# Varying a minibinder against a Helicobacter DUF448 protein

The target is a DUF448 domain-containing protein from Helicobacter.

Target sequence: MCVACRGRFLQHTLQRFQVTQNTLCVFSGVGRSFYICAQCYQDPKALRGVMKRYNIQQITESKGV

Starting minibinder: SSKRKRKKKANLSPAERAADEAIEILDFLEDNYAHNKELQKLIKRAKTAADKLDFKKTIKITEQIIAVAKANGHDAQADANFVIDIIQSYLANN

Structure prediction before any mutation:
């Protein structure tokens, strides 16, 4: 389930993340994680809601994708 | 998913809102694991605990859901963590 929109998606279609030192990072394979769908990840409004929930102050830079 | 009861959203306390959000995610897990009787029992117990605003019990049972799902070859960690994250966010702000 996407934590931004609560949409139901096939698990493999979701991007998986973790928070490290108030920074949104790609999931390392260990620890707590959550899903964001591709649409919400590209939507600044949806991302800001996620950032507020998880106290995220920075996003790991993702260029040119 | 089955609807059990709904409260007026405008009149929900922060605790009741957190519980309703947790229950919505637990409903999704219940649908996902419809064919697993052990997981069905745990998910129903977690929903009952959340409905009673028993957040310590809700978290404990949700962690058991992760472990039992893993033992059955399922990765429920991220979706179950979403339940815990909602509750912990409420507890941190109240």
């Amino acid at each position: 389930m996407c934590v931004a929109c609560r949409g139901r998606f096939l698990q493999h279609t979701l991007q998986r993340f973790q928070v490290t030192q108030n920074t949104l990072c790609v999931f390392s394979g260990v620890g707590r994680s959550f899903y964001i769908c591709a649409q919400c990840y590209q939507d600044p409004k949806a991302l800001r809601g996620v950032m507020k929930r998880y106290n995220i102050q920075q996003i790991t830079e993702s260029k040119g994708v | 998913s089955s609807k059990r009861k709904r409260k007026k959203k405008a009149n929900l306390s922060p605790a009741e809102r957190a519980a309703d959000e947790a229950i919505e995610i637990l409903d999704f897990l219940e649908d996902n694991y419809a064919h697993n009787k052990e997981l069905q029992k745990l998910i129903k117990r977690a929903k009952t605990a959340a409905d009673k605003l028993d957040f310590k019990k809700t978290i404990k049972i949700t962690e058991q859901i992760i472990a039992v799902a893993k033992a059955n070859g399922h990765d429920a960690q991220a979706d179950a963590n979403f339940v815990i994250d909602i509750i912990q966010s409420y507890l941190a702000n109240n």

All structures and binding changes here are computed by a prediction model, not measured.

## D to K at position 85

What happens when the binder's D85 becomes lysine? Computed binding goes down sharply. D85 forms a salt bridge with the target's R32, and both hydrogen-bonds to and rests against the target's Y54. The lysine variant has no reliable bound structure, plausibly because a positive charge now faces an arginine. The starting design remains the running best.

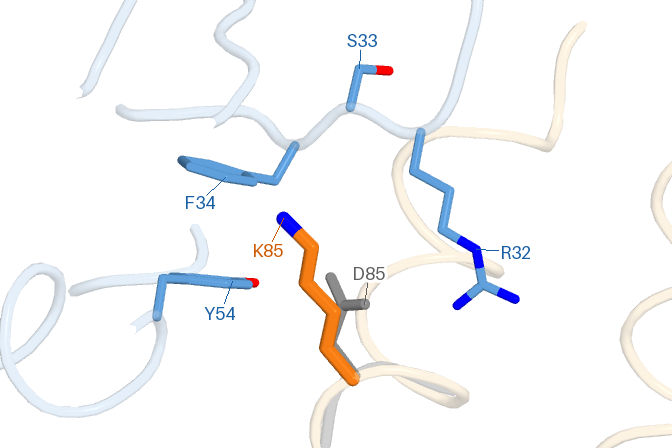
D to K at position 85, overlaid on the earlier pose, with the old side chain gray, the new one orange and target residues R32, S33, F34 and Y54 blue. Here and below, any dashes link polar atoms that lie close in one sampled model; only those that persist from model to model count as bonds in the text.

## E to K at position 24, D to P at position 75

How does the binder fare with lysine at 24 and proline at 75? Predicted affinity is far lower. E24, in the binder's second helix, pairs with the target's R6. D75, in a binder loop, pairs with the target's R16 and makes a backbone hydrogen bond to its Q11. Both acids disappear and proline restricts the backbone, but the variant cannot be placed reliably, and neither substitution can be singled out.

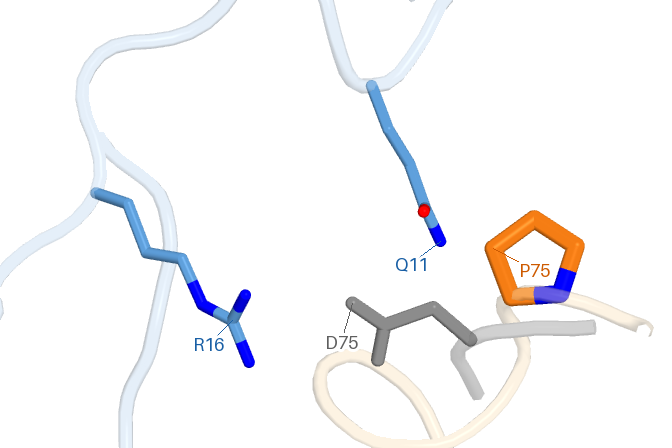
D to P at position 75, with target residues Q11 and R16.

## D to E at position 31

Does a longer acid at position 31 matter? Computed binding is essentially unchanged. Aspartate and glutamate both form a salt bridge with the target's R8, whose flexible side chain probably accommodates either length. The running best keeps D31.

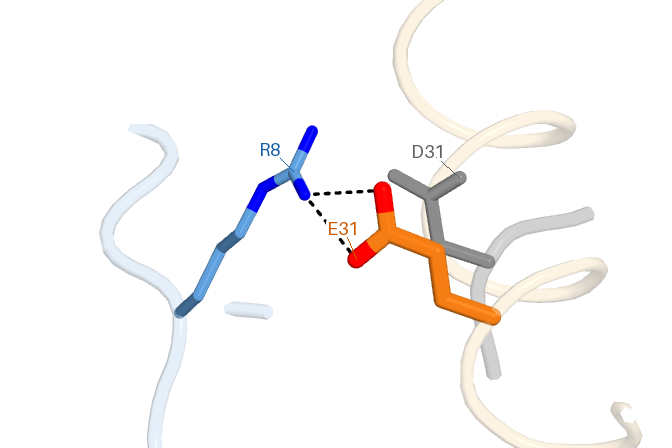
D to E at position 31, beside the target's R8.

## F to R at position 28, I to W at position 84

What do arginine at 28 and tryptophan at 84 do together? They make a much poorer predicted binder. The binder's F28 lies against the target's M1 and R8, and its I84 against the target's R32. Added positive charge near R8 or added bulk near R32 could be responsible, but the modelled complex is too uncertain to say. Neither is kept.

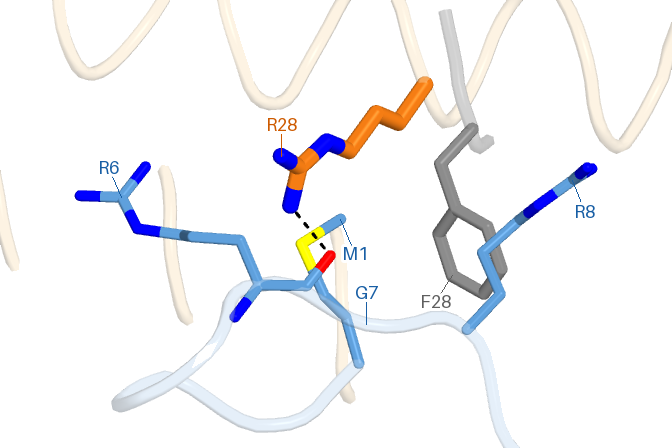
F to R at position 28, with target residues M1, R6, G7 and R8.

## Q to R at position 88

What if the binder's Q88 becomes arginine? Predicted affinity stays about level. A hydrogen bond to the target's R32 gives way to a close approach of like charges, while the binder's N81 picks up a hydrogen bond to that same arginine. These changes may offset each other. Q88 stays in the running best.

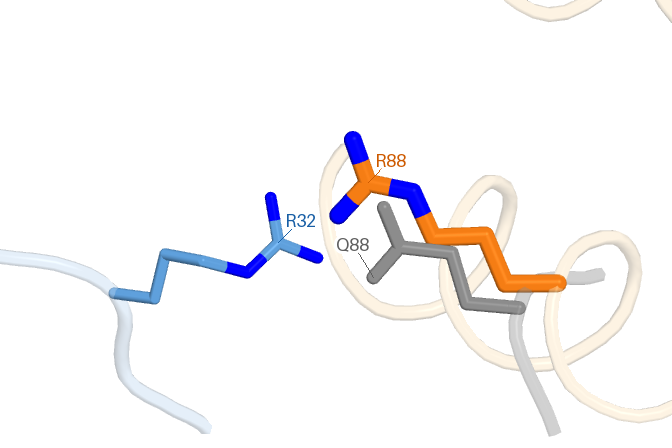
Q to R at position 88, near the target's R32.

## N to D at position 81

How does trading an amide for an acid at position 81 play out? Computed binding goes up by a wide margin. N81, in the binder's fifth helix, simply leans on the target's R32. Aspartate keeps that contact, adds a salt bridge to it and hydrogen-bonds to the backbone of the target's S33.

The two side chains are nearly the same shape, so charge is the likely cause, apparently outweighing a lost hydrogen bond between the binder's Q77 and the target's R16. This variant becomes the running best.

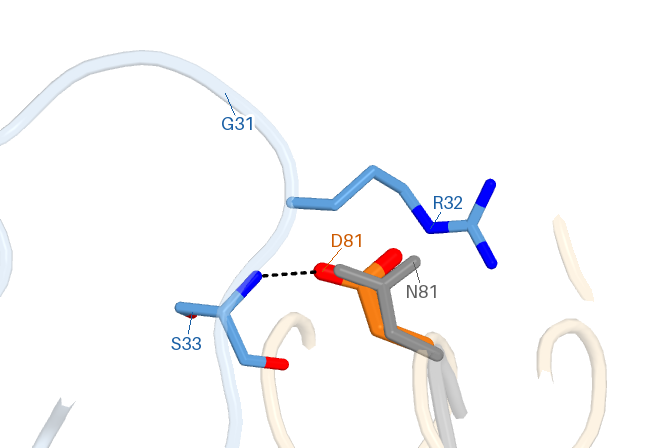
N to D at position 81, with target residues G31, R32 and S33.

## I to M at position 84, S to I at position 89

What comes of methionine at 84 and isoleucine at 89? The result is a better predicted binder, and both substitutions carry forward. M84 lies against the target's R32, as isoleucine did. S89 had no lasting contact, whereas I89 reaches the target's R53 and Y54. That added nonpolar packing is a plausible explanation, though this trial does not separate the substitutions.

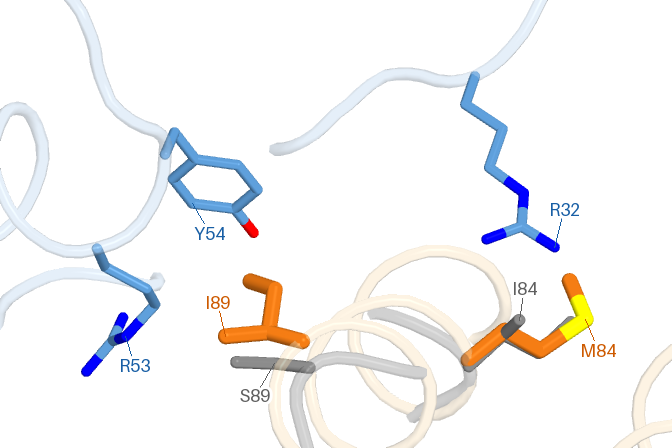
I to M at position 84 and S to I at position 89, with target residues R32, R53 and Y54.

## E to M at position 21, D to V at position 31

What if the binder's E21 and D31 become methionine and valine? Computed binding holds about steady. Salt bridges to the target's R6 and R8 are lost, with M21 resting against R6 and V31 only grazing R8. Meanwhile, the binder's E24 and I86 settle against the target's R6 and R53, respectively. New packing may compensate for the missing charge pairs. The running best is unchanged.

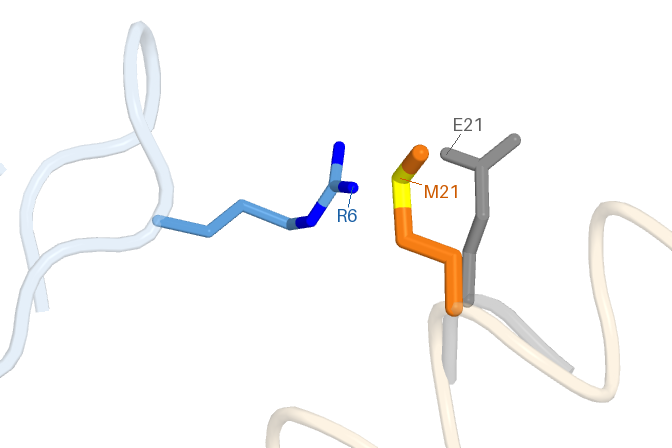
E to M at position 21, beside the target's R6.

## E to N at position 21

And how does asparagine do at position 21? Predicted affinity is much lower. The substitution removes the acid that pairs with the target's R6, and no dependable binding arrangement emerges. Lost charge alone seems an incomplete explanation, since methionine was tolerated alongside V31. Perhaps this position needs a side chain long enough to reach R6. The binder keeps E21.

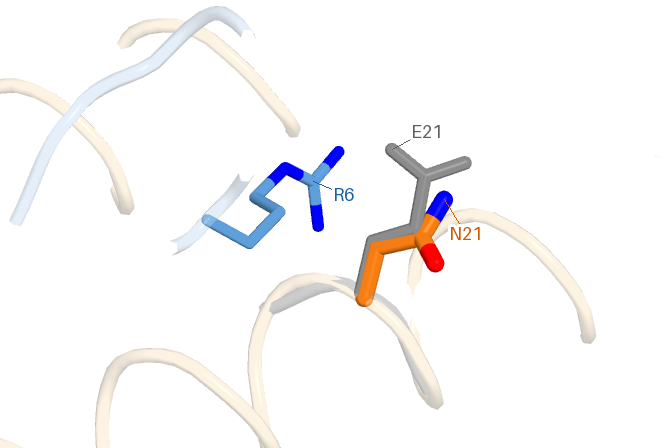
E to N at position 21, overlaid on the earlier pose, with the target's R6.

## A to L at position 78, I to W at position 86

What is the effect of leucine at 78 with tryptophan at 86? The pair is expected to hurt binding badly, and is dropped. The binder's small A78 nestles against the target's R16, F34 and Y35, while its I86 just brushes the target's R6 and R53. Either larger side chain might crowd the interface, but without a trustworthy structure for the variant, that remains a guess.

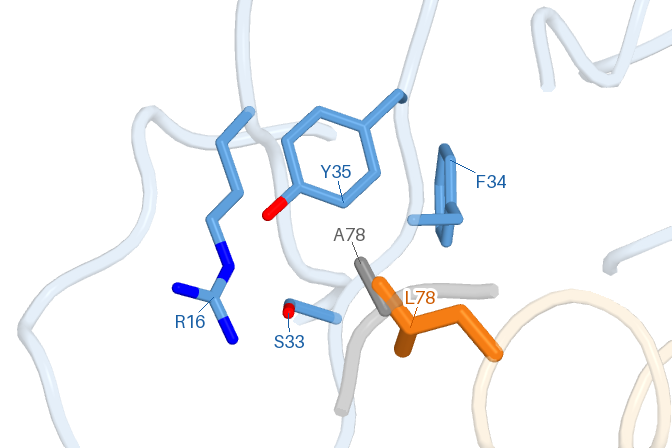
A to L at position 78, with target residues R16, S33, F34 and Y35.

## E to D at position 24, D to N at position 81

How does the binder respond to aspartate at 24 and a return to asparagine at 81? Computed binding goes down, so E24 and D81 stay. The shorter acid at 24 loses its salt bridge to the target's R6. N81 retains the contacts that D81 makes in the running best, against the target's R32 and the backbone of its S33, but carries no charge. Both substitutions could reduce the attraction to these arginines.

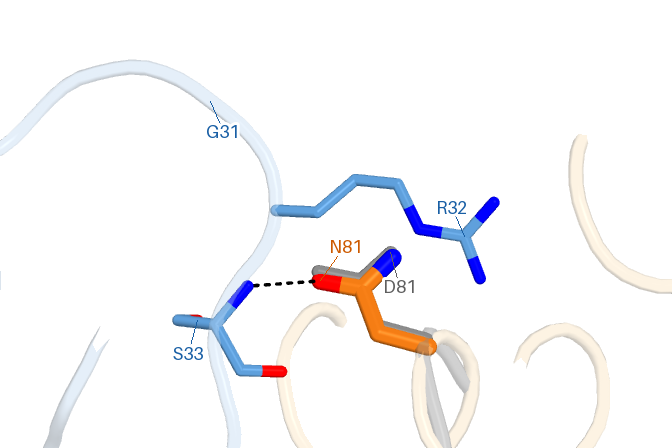
D to N at position 81, with target residues G31, R32 and S33.

## I to V at position 25, Q to D at position 88

Where do valine at 25 and aspartate at 88 take the design? Predicted affinity is higher, and both join the running best. V25 touches the target's M1, as isoleucine did, while D88 turns a hydrogen bond with the target's R32 into a salt bridge. Elsewhere, the binder's E21 gains a salt bridge to the target's R53, and its D85 loses the hydrogen bond to the target's Y54. The added acid may explain the gain, but valine could contribute too.

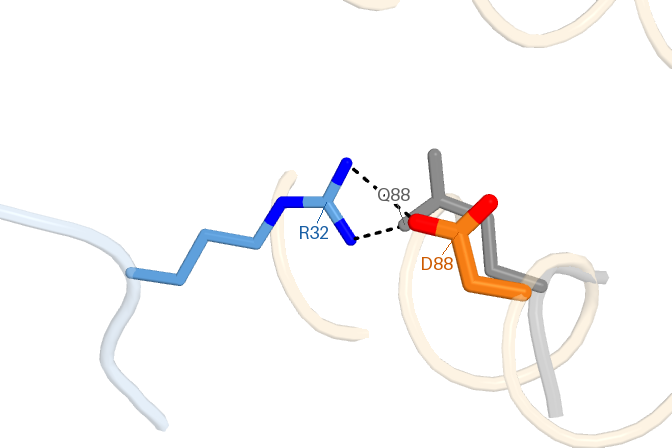
Q to D at position 88, near the target's R32.

## V to F at position 25, D to T at position 75

What follows from phenylalanine at 25 and threonine at 75? This is a far poorer predicted binder, and it is set aside. F25 extends beyond the target's M1 to its V3 and R6, while the binder's F82 trades contact with the target's R6 for its F34. T75 only skims the target's R16, losing both that salt bridge and the backbone hydrogen bond to the target's Q11. The loop's losses may outweigh the extra packing, or the new ring may itself disturb the fit.

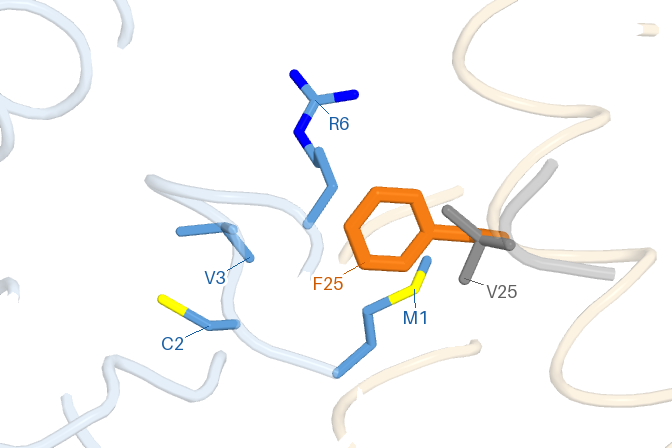
V to F at position 25, with target residues M1, C2, V3 and R6.

## D to H at position 88

Does histidine at position 88 change things? Computed binding goes down. Unlike D88, histidine makes no lasting contact with the target's R32, and the binder's I89 also slips off the target's Y54. The binder's D81 and D85 gain polar contacts, apparently not enough to compensate. This single substitution suggests that the acid at 88 contributes in its own right, and D88 is retained.

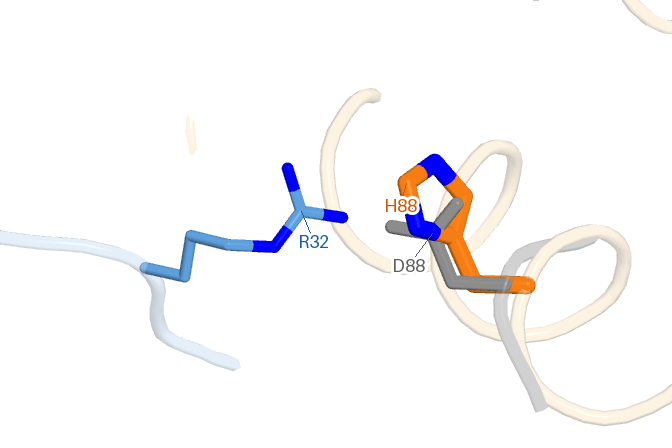
D to H at position 88, with the target's R32.

## D to R at position 75, Q to I at position 77

How do arginine at 75 and isoleucine at 77 fare? Predicted affinity is far lower, and neither is carried forward. R75 makes a backbone hydrogen bond to the target's Y35 but gives up the links to its Q11 and R16. I77, with no polar side chain, loses the hydrogen bond to the backbone of the target's G31. Those losses, perhaps with repulsion from R16, probably explain the drop.

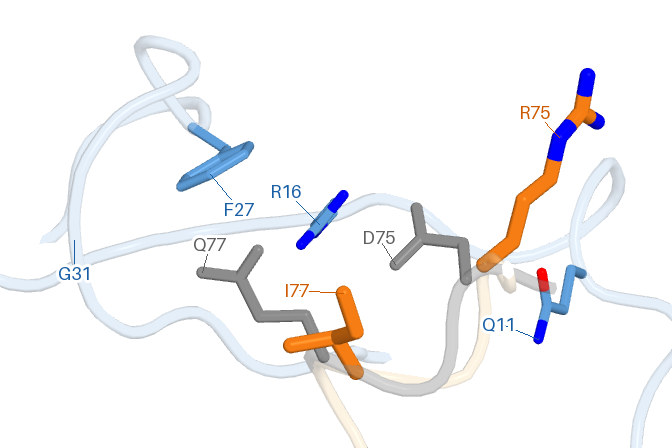
D to R at position 75 and Q to I at position 77, with target residues Q11, R16, F27 and G31.

## D to E at position 88

What about glutamate in place of the binder's D88? Computed binding is about the same. The salt bridge with the target's R32 survives, and the binder's D81 and D85 gain polar contacts with the target's R32 and Y54, respectively. Charge seems to matter more than length here. The running best keeps aspartate.

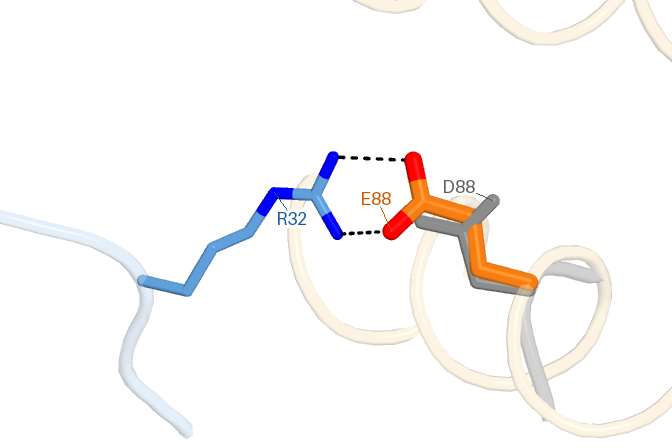
D to E at position 88, beside the target's R32.

## F to Y at position 82, M to Y at position 84

What do tyrosines at 82 and 84 bring? They are expected to hurt binding, and are not kept. The binder's F82 sits against the target's V3, R6 and R53. Y82 instead lies on the target's M1 and V3 and hydrogen-bonds to its R6, while Y84 still touches the target's R32. The binder's A78 also loses contact with the target's F34. A shifted fit may be responsible, though the contacts give no clear cause.

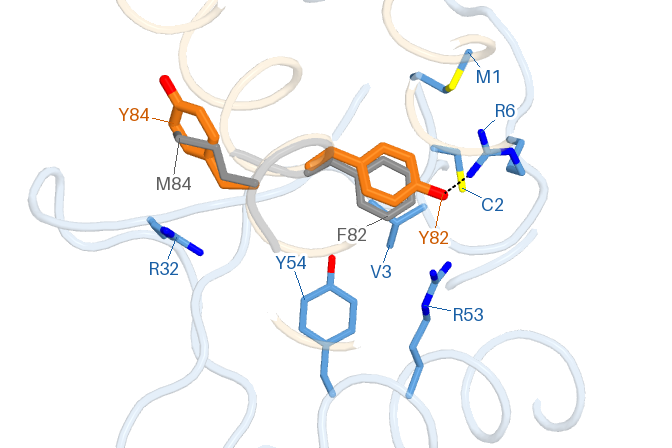
F to Y at position 82 and M to Y at position 84, with target residues including M1, V3, R6, R32 and R53.

## The overall best design

The best design comes from the trial that introduces V25 and D88, and it also carries D81, M84 and I89. Its predicted affinity is far higher than the starting design's, and its interface is modelled with confidence.

Final sequence: SSKRKRKKKANLSPAERAADEAIEVLDFLEDNYAHNKELQKLIKRAKTAADKLDFKKTIKITEQIIAVAKANGHDAQADADFVMDIIDIYLANN

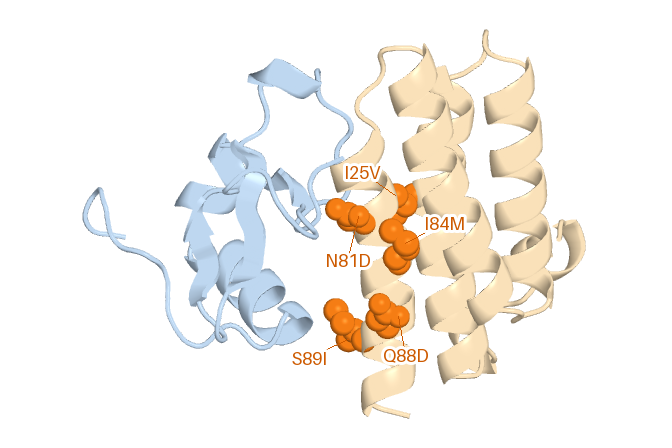
The whole final complex, with the target pale blue, the binder pale orange and side chains that differ from the start as orange spheres.

## What this target wants from a binder

The predictions favor acids facing the target's arginines. Around the target's R32, that means aspartate at binder positions 81 and 85, and either acid at 88. Near the target's R6, they favor the reach of glutamate at 21 and 24. Aspartate at 75, facing the target's R16, also looks valuable: every variant without it is a much poorer predicted binder, although each carries a second substitution. Position 31 is more forgiving.

For packing, the predictions favor a small alanine at binder position 78, phenylalanines at 28 and 82, and a modest aliphatic residue at 25. Methionine at 84 and isoleucine at 89 complete the surface, with the latter against the target's R53 and Y54. These preferences come from paired substitutions, so each is tentative.

The predictions argue against lysine at 85, asparagine at 21 or 81, and histidine in place of the acid at 88. With less certainty, they also disfavor positive charges at 24, 28 and 75, and bulkier side chains at 25, 78, 82, 84 and 86.